The binder covers a surface of beta strands and neighbouring loops, where aromatic rings and a leucine lie among charged and polar side chains. This surface belongs to a beta/gamma crystallin 'Greek key' domain-containing protein from Polyangium jinanense. All structures and binding changes here are computed predictions, not observations.

Target sequence: MKAGWMGLVACSALGFAAQAQAQTCAYMFQGVNFGGEVLEVQDGDQVPAMGSWNNRVSSVKVAEKCELYVFDAVSYLGEDNRLGAPEIPDLGPWKNRISSYYCICSPGRARD

Starting binder: NMSLEEIERIFEEMLERYGPGGAPSDEELRRLVVEQLERVDDPDRFNLGFLRFYFRLEREGLLSPDELRFMEKLREAFKEVIAALQ

At the start, binder helix 3 runs from target Gln46, Ser75 and Tyr76, across target Phe71, Tyr102 and Tyr69, to target Glu67 and Arg82. Binder helix 4 meets target Leu77, Gly78 and Asp80. Each round edits the incumbent, the best binder so far. Residues belong to the binder unless marked as the target's.

Problem 1. Could you tell me whether p.Arg31Glu + p.Asn47Phe is likely to hurt the interaction?

Solution. No, it should help greatly, and this design becomes the incumbent. On helix 3, Asn47 only grazes target Ser75, Tyr76 and Leu77, whereas Phe47 rests against the latter two. A ring suits that hydrophobic patch and probably explains the gain, since position 31, on helix 2, has no lasting contact before or after. Neither edit is tested alone, however.

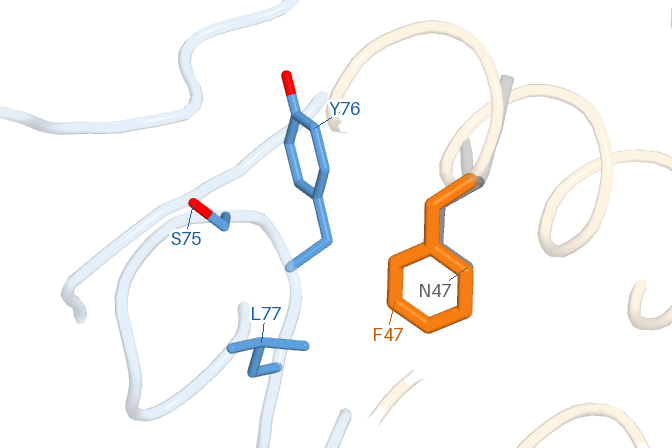
The p.Asn47Phe edit, with the old side chain gray, the new one orange, and target Ser75, Tyr76 and Leu77 blue. In every panel, a dashed line is a polar contact in that particular model; some don't hold up in repeat predictions, and the text doesn't count them.

Problem 2. Could p.Leu4Glu + p.Arg59Pro weaken the interaction?

Solution. Unlikely; it should stay similar, so the incumbent remains. Position 4, on helix 1, brushes target Gln46 either way. On helix 3, proline gives up Arg59's salt bridge to target Glu67 and hydrogen bond to target Tyr69, but also removes a positive charge beside target Arg82. The loss and the relief may cancel.

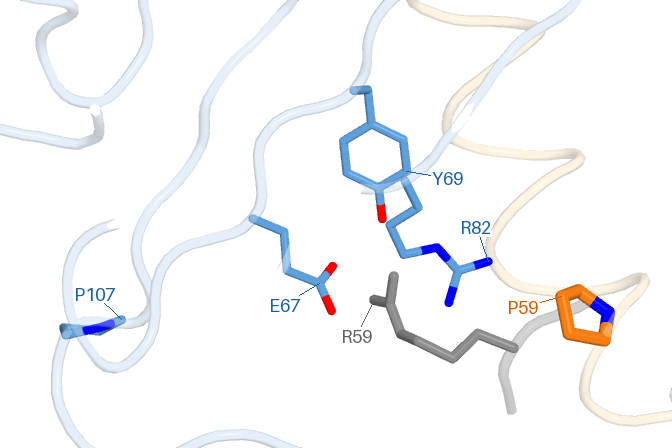
The p.Arg59Pro edit beside target Glu67, Tyr69 and Arg82.

Problem 3. Does p.Arg59Glu + p.Arg75Met help or hurt?

Solution. It hurts predicted binding badly. Glu59 keeps the hydrogen bond to target Tyr69 and forms a salt bridge with target Arg82, but faces the like charge of target Glu67. On helix 4, Met75 loses arginine's salt bridge to target Asp80. Either edit, or both, could be responsible.

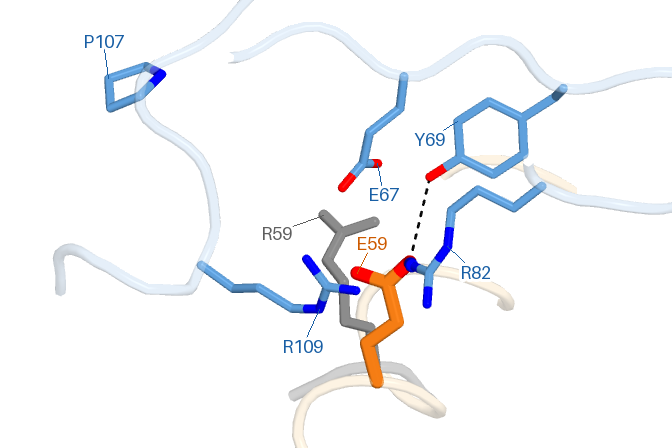
The p.Arg59Glu edit with target Glu67, Tyr69 and Arg82.

Problem 4. Would you say p.Leu48Ile + p.Arg75Glu is likely to hurt the interaction?

Solution. Yes, it likely hurts severely. The variant cannot be placed reliably, so only the old contacts offer clues. Leu48, on helix 3, nestles against target Gln46, Tyr76 and Tyr102, where isoleucine's different branching might fit poorly. Glu75 might repel target Asp80, which arginine attracts.

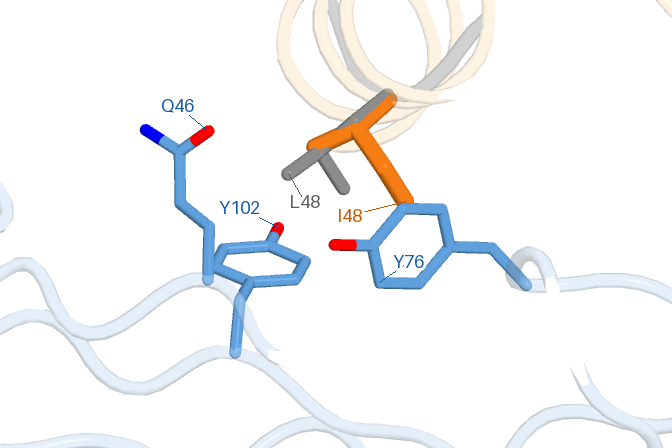
The p.Leu48Ile edit, overlaid on the earlier design's pose, near target Gln46, Tyr76 and Tyr102.

Problem 5. Could p.Arg52Gln + p.Phe55Arg weaken the interaction?

Solution. Yes, it likely weakens it greatly. Both positions are on helix 3, and position 52 stays against target Tyr102. Phe55 lies against target Tyr69, Phe71 and Asp80; Arg55 keeps the first, loses the second, and bonds to target Asp80 and Tyr102. Lys79 also loses its hydrogen bond to the backbone of target Gly78. The new polar bonds seem a poor substitute for a ring among rings.

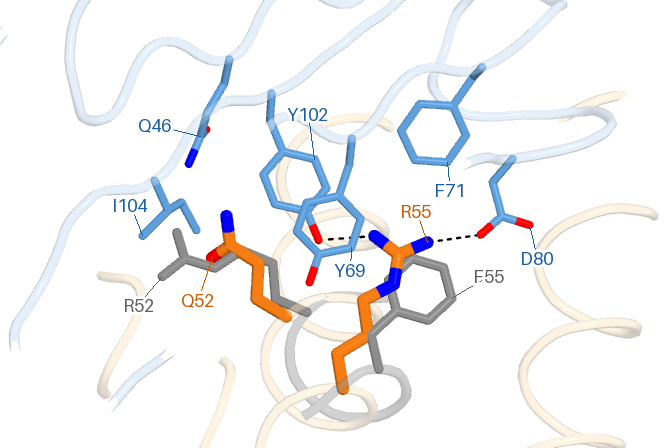
The p.Arg52Gln + p.Phe55Arg edits with target Tyr69, Phe71, Asp80 and Tyr102.

Problem 6. Does p.Phe47Tyr + p.Ile82Ala help or hurt?

Solution. It is predicted to hurt. Tyr47 retains the contacts with target Tyr76 and Leu77, and Ala82, on helix 4, still meets that leucine. However, Lys79 and Gln86 lose their hydrogen bonds to target Gly78 and Ser75, respectively. The added hydroxyl or the smaller side chain may shift the binder's end against this loop.

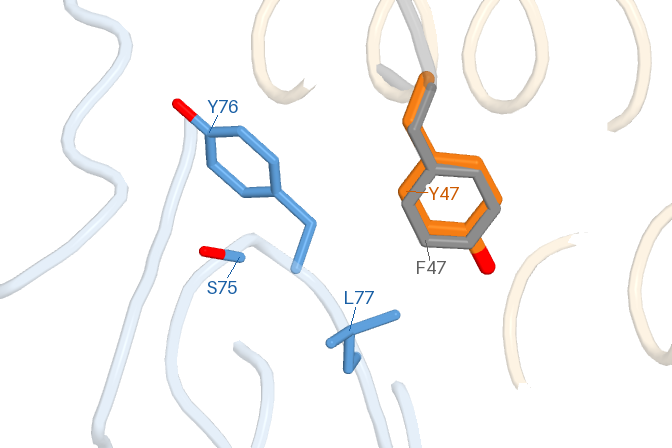
The p.Phe47Tyr edit beside target Ser75, Tyr76 and Leu77.

Problem 7. Could you let me know whether p.Arg52Gln + p.Arg75His is likely to hurt the interaction?

Solution. No, it probably stays about the same, and the incumbent stands. Gln52 keeps contact with target Tyr102 and adds target Ile104, while Leu51 gains target Tyr76. His75 only skims target Asp80, and Lys79 loses its backbone hydrogen bond. The salt bridge from Arg75 thus appears dispensable here, perhaps because the added packing compensates.

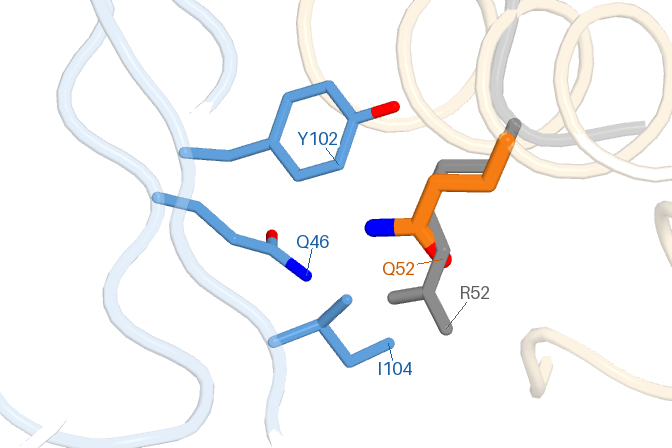
The p.Arg52Gln edit near target Gln46, Tyr102 and Ile104.

Problem 8. Could p.Arg52Asn + p.Arg59Gln weaken the interaction?

Solution. Unlikely; it should stay similar, and neither edit is kept. Asn52 remains against target Tyr102 and adds a hydrogen bond to it, while Lys79 loses its bond to target Gly78. Gln59 still bonds to target Tyr69 but sheds both the attraction to target Glu67 and the repulsion from target Arg82. As in round 2, these may balance.

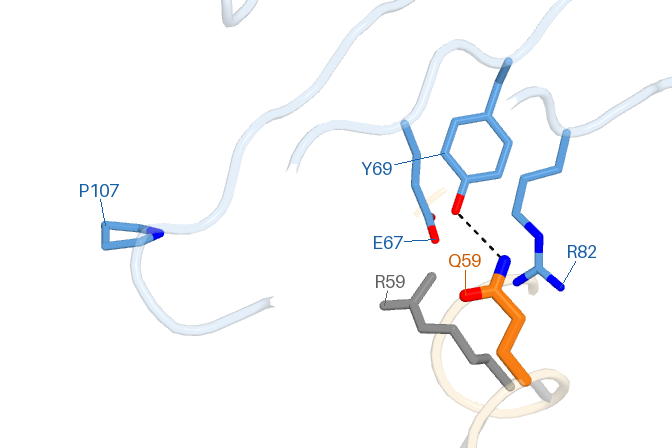
The p.Arg59Gln edit with target Glu67, Tyr69 and Arg82.

Problem 9. Does p.Phe47Glu + p.Leu48Lys help or hurt?

Solution. It is expected to hurt a great deal. No trustworthy bound arrangement emerges. Between them, Phe47 and Leu48 cover target Gln46, Tyr76, Leu77 and Tyr102. Charged groups are costly to pull out of water, and this largely hydrophobic patch probably offers little in return.

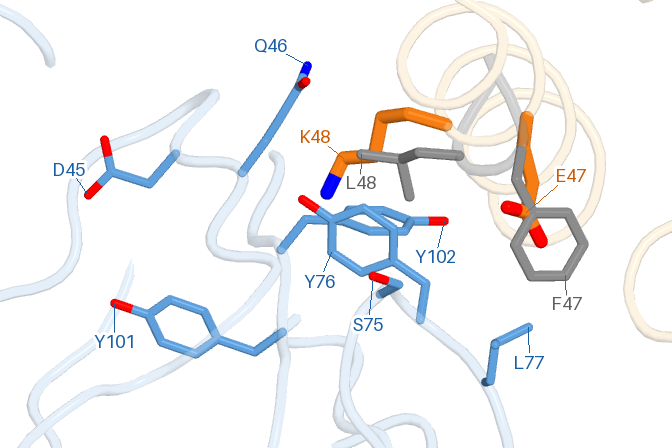
The p.Phe47Glu + p.Leu48Lys edits near target Gln46, Tyr76, Leu77 and Tyr102.

Problem 10. May I ask whether p.Asp44Ser + p.Phe47Ala is likely to hurt the interaction?

Solution. Yes, it likely does great harm, and the binder's placement becomes uncertain. In the incumbent, Asp44, on helix 3, touches target Pro48, Ser75 and Tyr76 and hydrogen-bonds to that serine, while Phe47 covers target Tyr76 and Leu77. Shortening both side chains plausibly removes too much support along these loops.

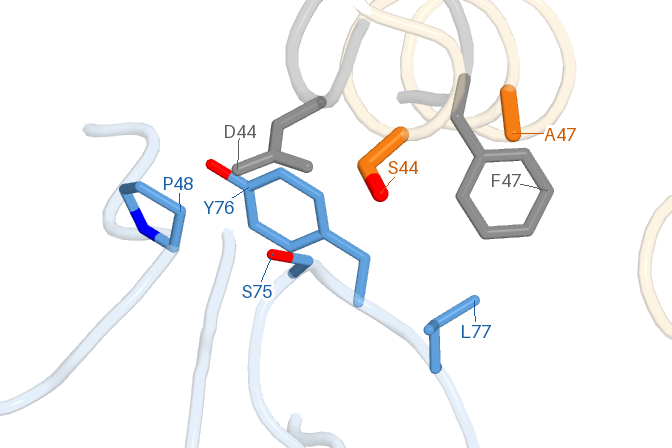
The p.Asp44Ser + p.Phe47Ala edits with target Pro48, Ser75, Tyr76 and Leu77.

Problem 11. Could p.Leu4Ile + p.Phe55Tyr weaken the interaction?

Solution. Yes, it likely weakens it sharply. Ile4 loses only a glancing contact with target Gln46, so suspicion falls on position 55. Tyr55 stays against target Tyr69 and hydrogen-bonds to target Asp80, but leaves target Phe71, just as Arg55 does. Satisfying the hydroxyl may draw the ring out of its hydrophobic seat.

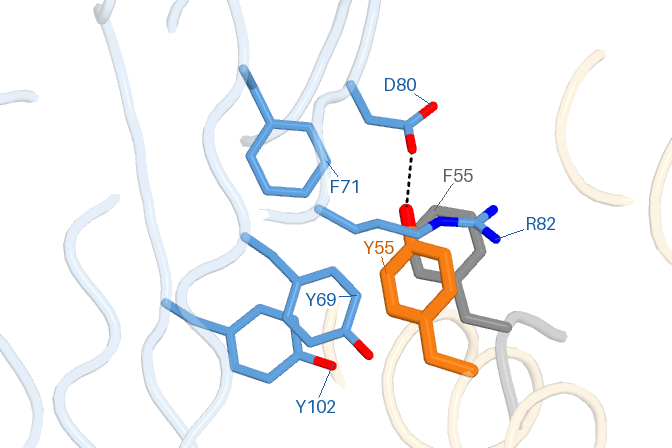
The p.Phe55Tyr edit among target Tyr69, Phe71 and Asp80.

Problem 12. Does p.Phe47Met + p.Arg75Met help or hurt?

Solution. It hurts modelled binding heavily, leaving no dependable pose. Flexible methionine may cover target Tyr76 and Leu77 less well than the flat ring of Phe47, and Met75 cannot form a salt bridge with target Asp80. Both rounds containing Met75 fare very poorly, though neither isolates it.

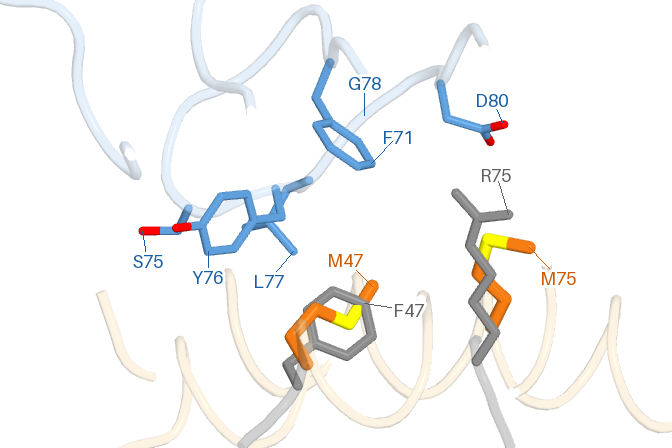
The p.Phe47Met + p.Arg75Met edits near target Tyr76, Leu77 and Asp80.

Problem 13. Could you tell me whether p.Arg45His + p.Glu60Arg is likely to hurt the interaction?

Solution. No, it should actually help, and both helix 3 edits join the incumbent. His45 preserves arginine's hydrogen bond to target Gln46. Glu60 has no stable partner, whereas Arg60 lies along target Arg111 and hydrogen-bonds to its backbone. That new reach may account for the gain, which comes despite Lys79 losing its bond to target Gly78, but His45 could contribute too.

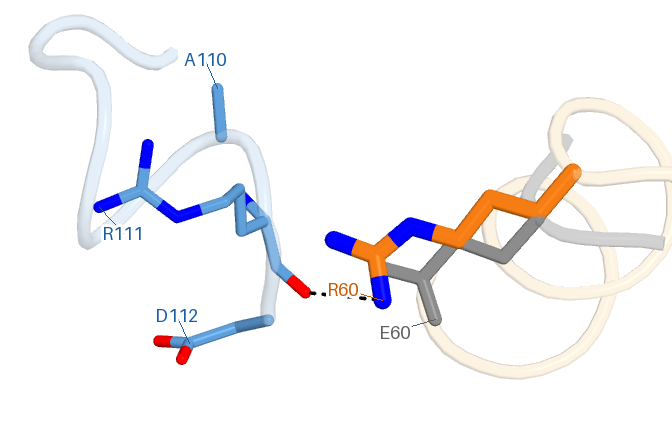
The p.Glu60Arg edit beside target Ala110, Arg111 and Asp112.

Problem 14. Could p.Leu48Ala + p.Arg52Gln weaken the interaction?

Solution. Unlikely; it should strengthen it, and this design becomes the incumbent. Ala48 keeps target Tyr76 but gives up target Gln46 and Tyr102, and Phe47 leaves target Leu77. In exchange, Gln52 settles against target Tyr102 and Ile104, which Arg52 by now only grazes, and Leu51 gains target Tyr76. Smaller side chains may let helix 3 seat better. Gln52 brings no net gain in its earlier pairings, so context seems to matter.

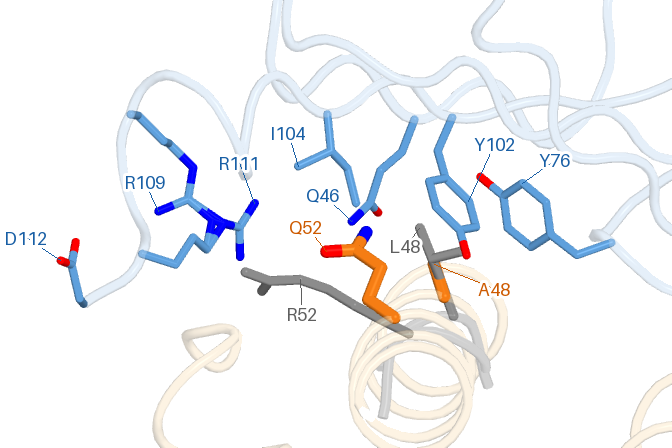
The p.Leu48Ala + p.Arg52Gln edits with target Gln46, Tyr76, Tyr102 and Ile104.

Problem 15. Does p.Asp44Gln + p.Arg59Met help or hurt?

Solution. It is predicted to hurt severely. Gln44 retains aspartate's contacts with target Pro48 and Ser75, hydrogen bond included. Met59 trades arginine's polar bonds for packing against target Glu67 and Arg82, and Gln52 loses target Ile104. Covering charges with a nonpolar chain may be costly, but position 59 tolerates losing those bonds in round 2, and the contacts do not fully explain so large a drop.

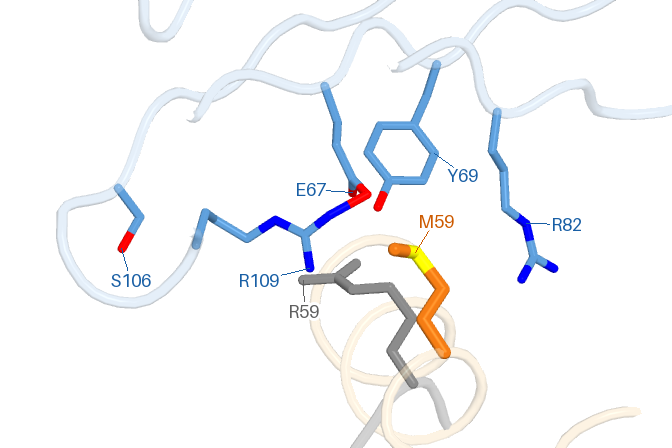
The p.Arg59Met edit near target Glu67, Tyr69 and Arg82.

Problem 16. Would you say p.Leu51Arg + p.Arg59Lys is likely to hurt the interaction?

Solution. Yes, it likely hurts greatly, and no convincing complex is found. Leu51, on helix 3, sits among target Phe71, Tyr76 and Tyr102, probably a poor place for a long, charged side chain. Lys59 preserves the charge that pairs with target Glu67, making it the less likely culprit.

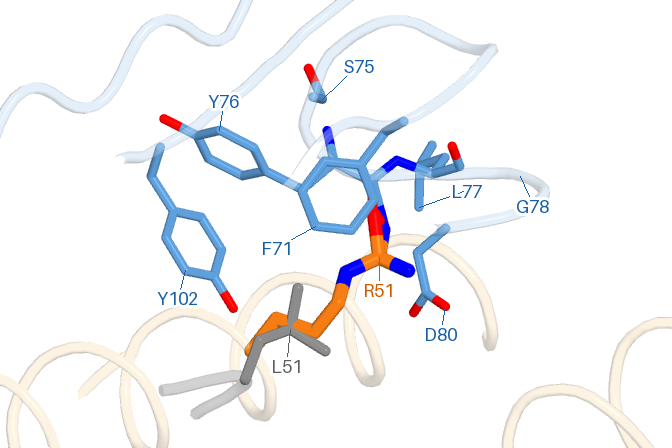
The p.Leu51Arg edit among target Phe71, Tyr76 and Tyr102.

Problem 17. Could p.Ala48Arg + p.Gln52Met weaken the interaction?

Solution. Yes, it likely weakens it. Arg48 reaches beyond target Tyr76 to target Tyr102 and Gln46, hydrogen-bonding to the latter, and Met52 keeps target Tyr102 and Ile104. Phe47 regains target Leu77, but Leu51 loses target Tyr76. This partly reverses round 14, suggesting that the seating of the helix matters more than extra contacts from position 48.

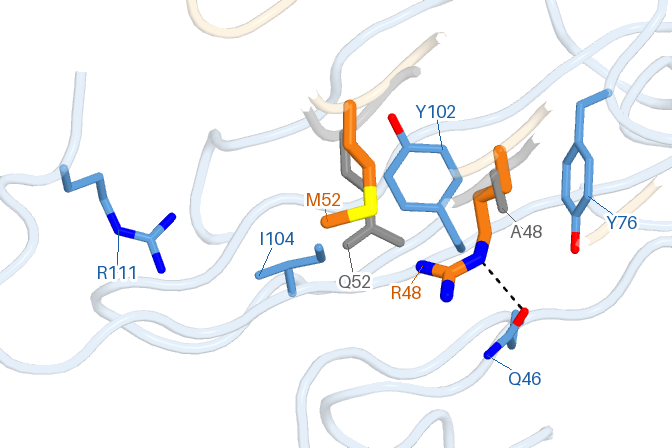
The p.Ala48Arg + p.Gln52Met edits with target Gln46, Tyr76, Tyr102 and Ile104.

Problem 18. Does p.Phe55Trp + p.Arg60Lys help or hurt?

Solution. Neither, by prediction, so the incumbent stays. Trp55 keeps target Tyr69, Phe71 and Asp80 and adds target Tyr102, while Leu51 loses target Tyr76. Lys60 finds no steady partner, but Arg60 now only brushes target Arg111 anyway. Unlike arginine and tyrosine at position 55, tryptophan holds on to target Phe71, which may be why it is tolerated.

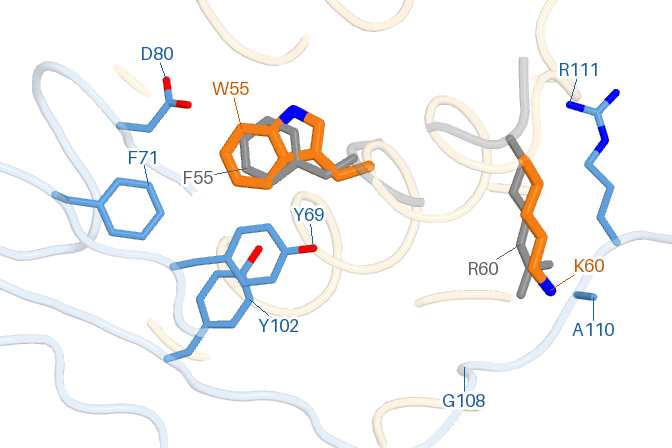
The p.Phe55Trp + p.Arg60Lys edits near target Tyr69, Phe71, Asp80, Tyr102 and Arg111.

Problem 19. Could you let me know whether p.Ala48Asp + p.Ile82Leu is likely to hurt the interaction?

Solution. Yes, it likely hurts badly, and the variant has no reliable placement. Aspartate would bring a charge to where Ala48 meets target Tyr76, and leucine would reshape the contact of Ile82 with target Leu77. Either could matter, since the other pair that alters position 82 also loses ground.

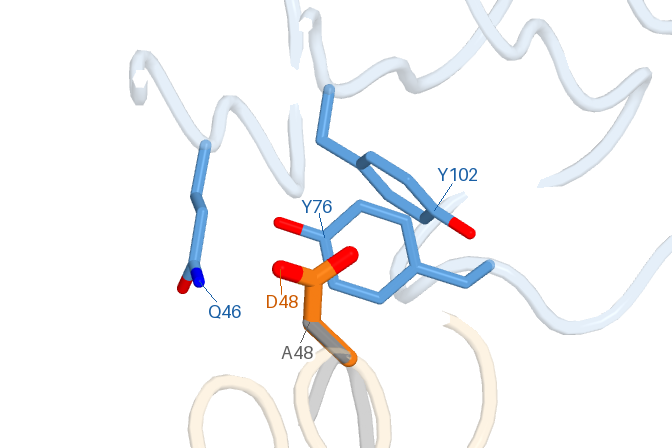
The p.Ala48Asp edit, overlaid on the earlier design's pose, near target Gln46, Tyr76 and Tyr102.

The best design is the incumbent from round 14, predicted to be far better than the start. It carries p.Arg31Glu + p.Arg45His + p.Asn47Phe + p.Leu48Ala + p.Arg52Gln + p.Glu60Arg, and its interface is modelled with confidence.

Final binder: NMSLEEIERIFEEMLERYGPGGAPSDEELRELVVEQLERVDDPDHFFAGFLQFYFRLERRGLLSPDELRFMEKLREAFKEVIAALQ

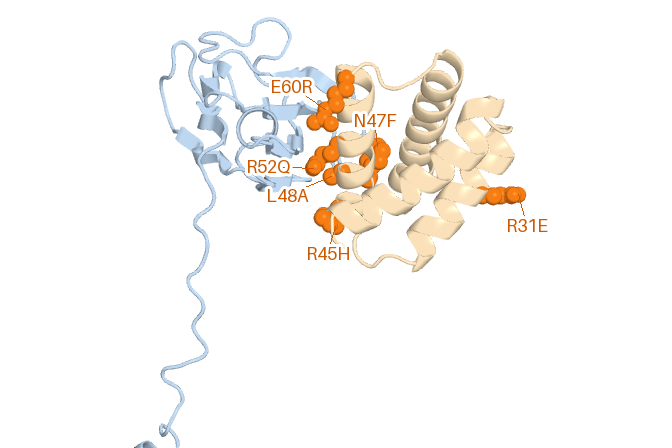
The whole final complex, with the target pale blue, the binder pale orange, and side chains that differ from the start as orange spheres.

Against this target, the predictions favor a hydrophobic face on helix 3: Phe47 on target Tyr76, Leu51 among target Phe71, Tyr76 and Tyr102, and phenylalanine or tryptophan at position 55 spanning target Tyr69 and Phe71. They also favor a small Ala48 paired with Gln52, which lies against target Tyr102 and Ile104.

Around that core, the favored design keeps hydrogen bonds from Asp44 and Gln86 to target Ser75 and from His45 to target Gln46, with Arg60 near target Arg111. Helix 4 sets Lys79 and Ile82 against target Leu77 and pairs Arg75 with target Asp80. Salt bridges appear negotiable, since variants with His75, Gln59 or Pro59 hold level.

Because the edits come in pairs, blame for any single one remains an inference. With that caution, the predictions favor avoiding charges at positions 47, 48, 51 and 55, tyrosine at 47 or 55, methionine or glutamate at 59 or 75, and replacement of Asp44, Phe47 or Ile82.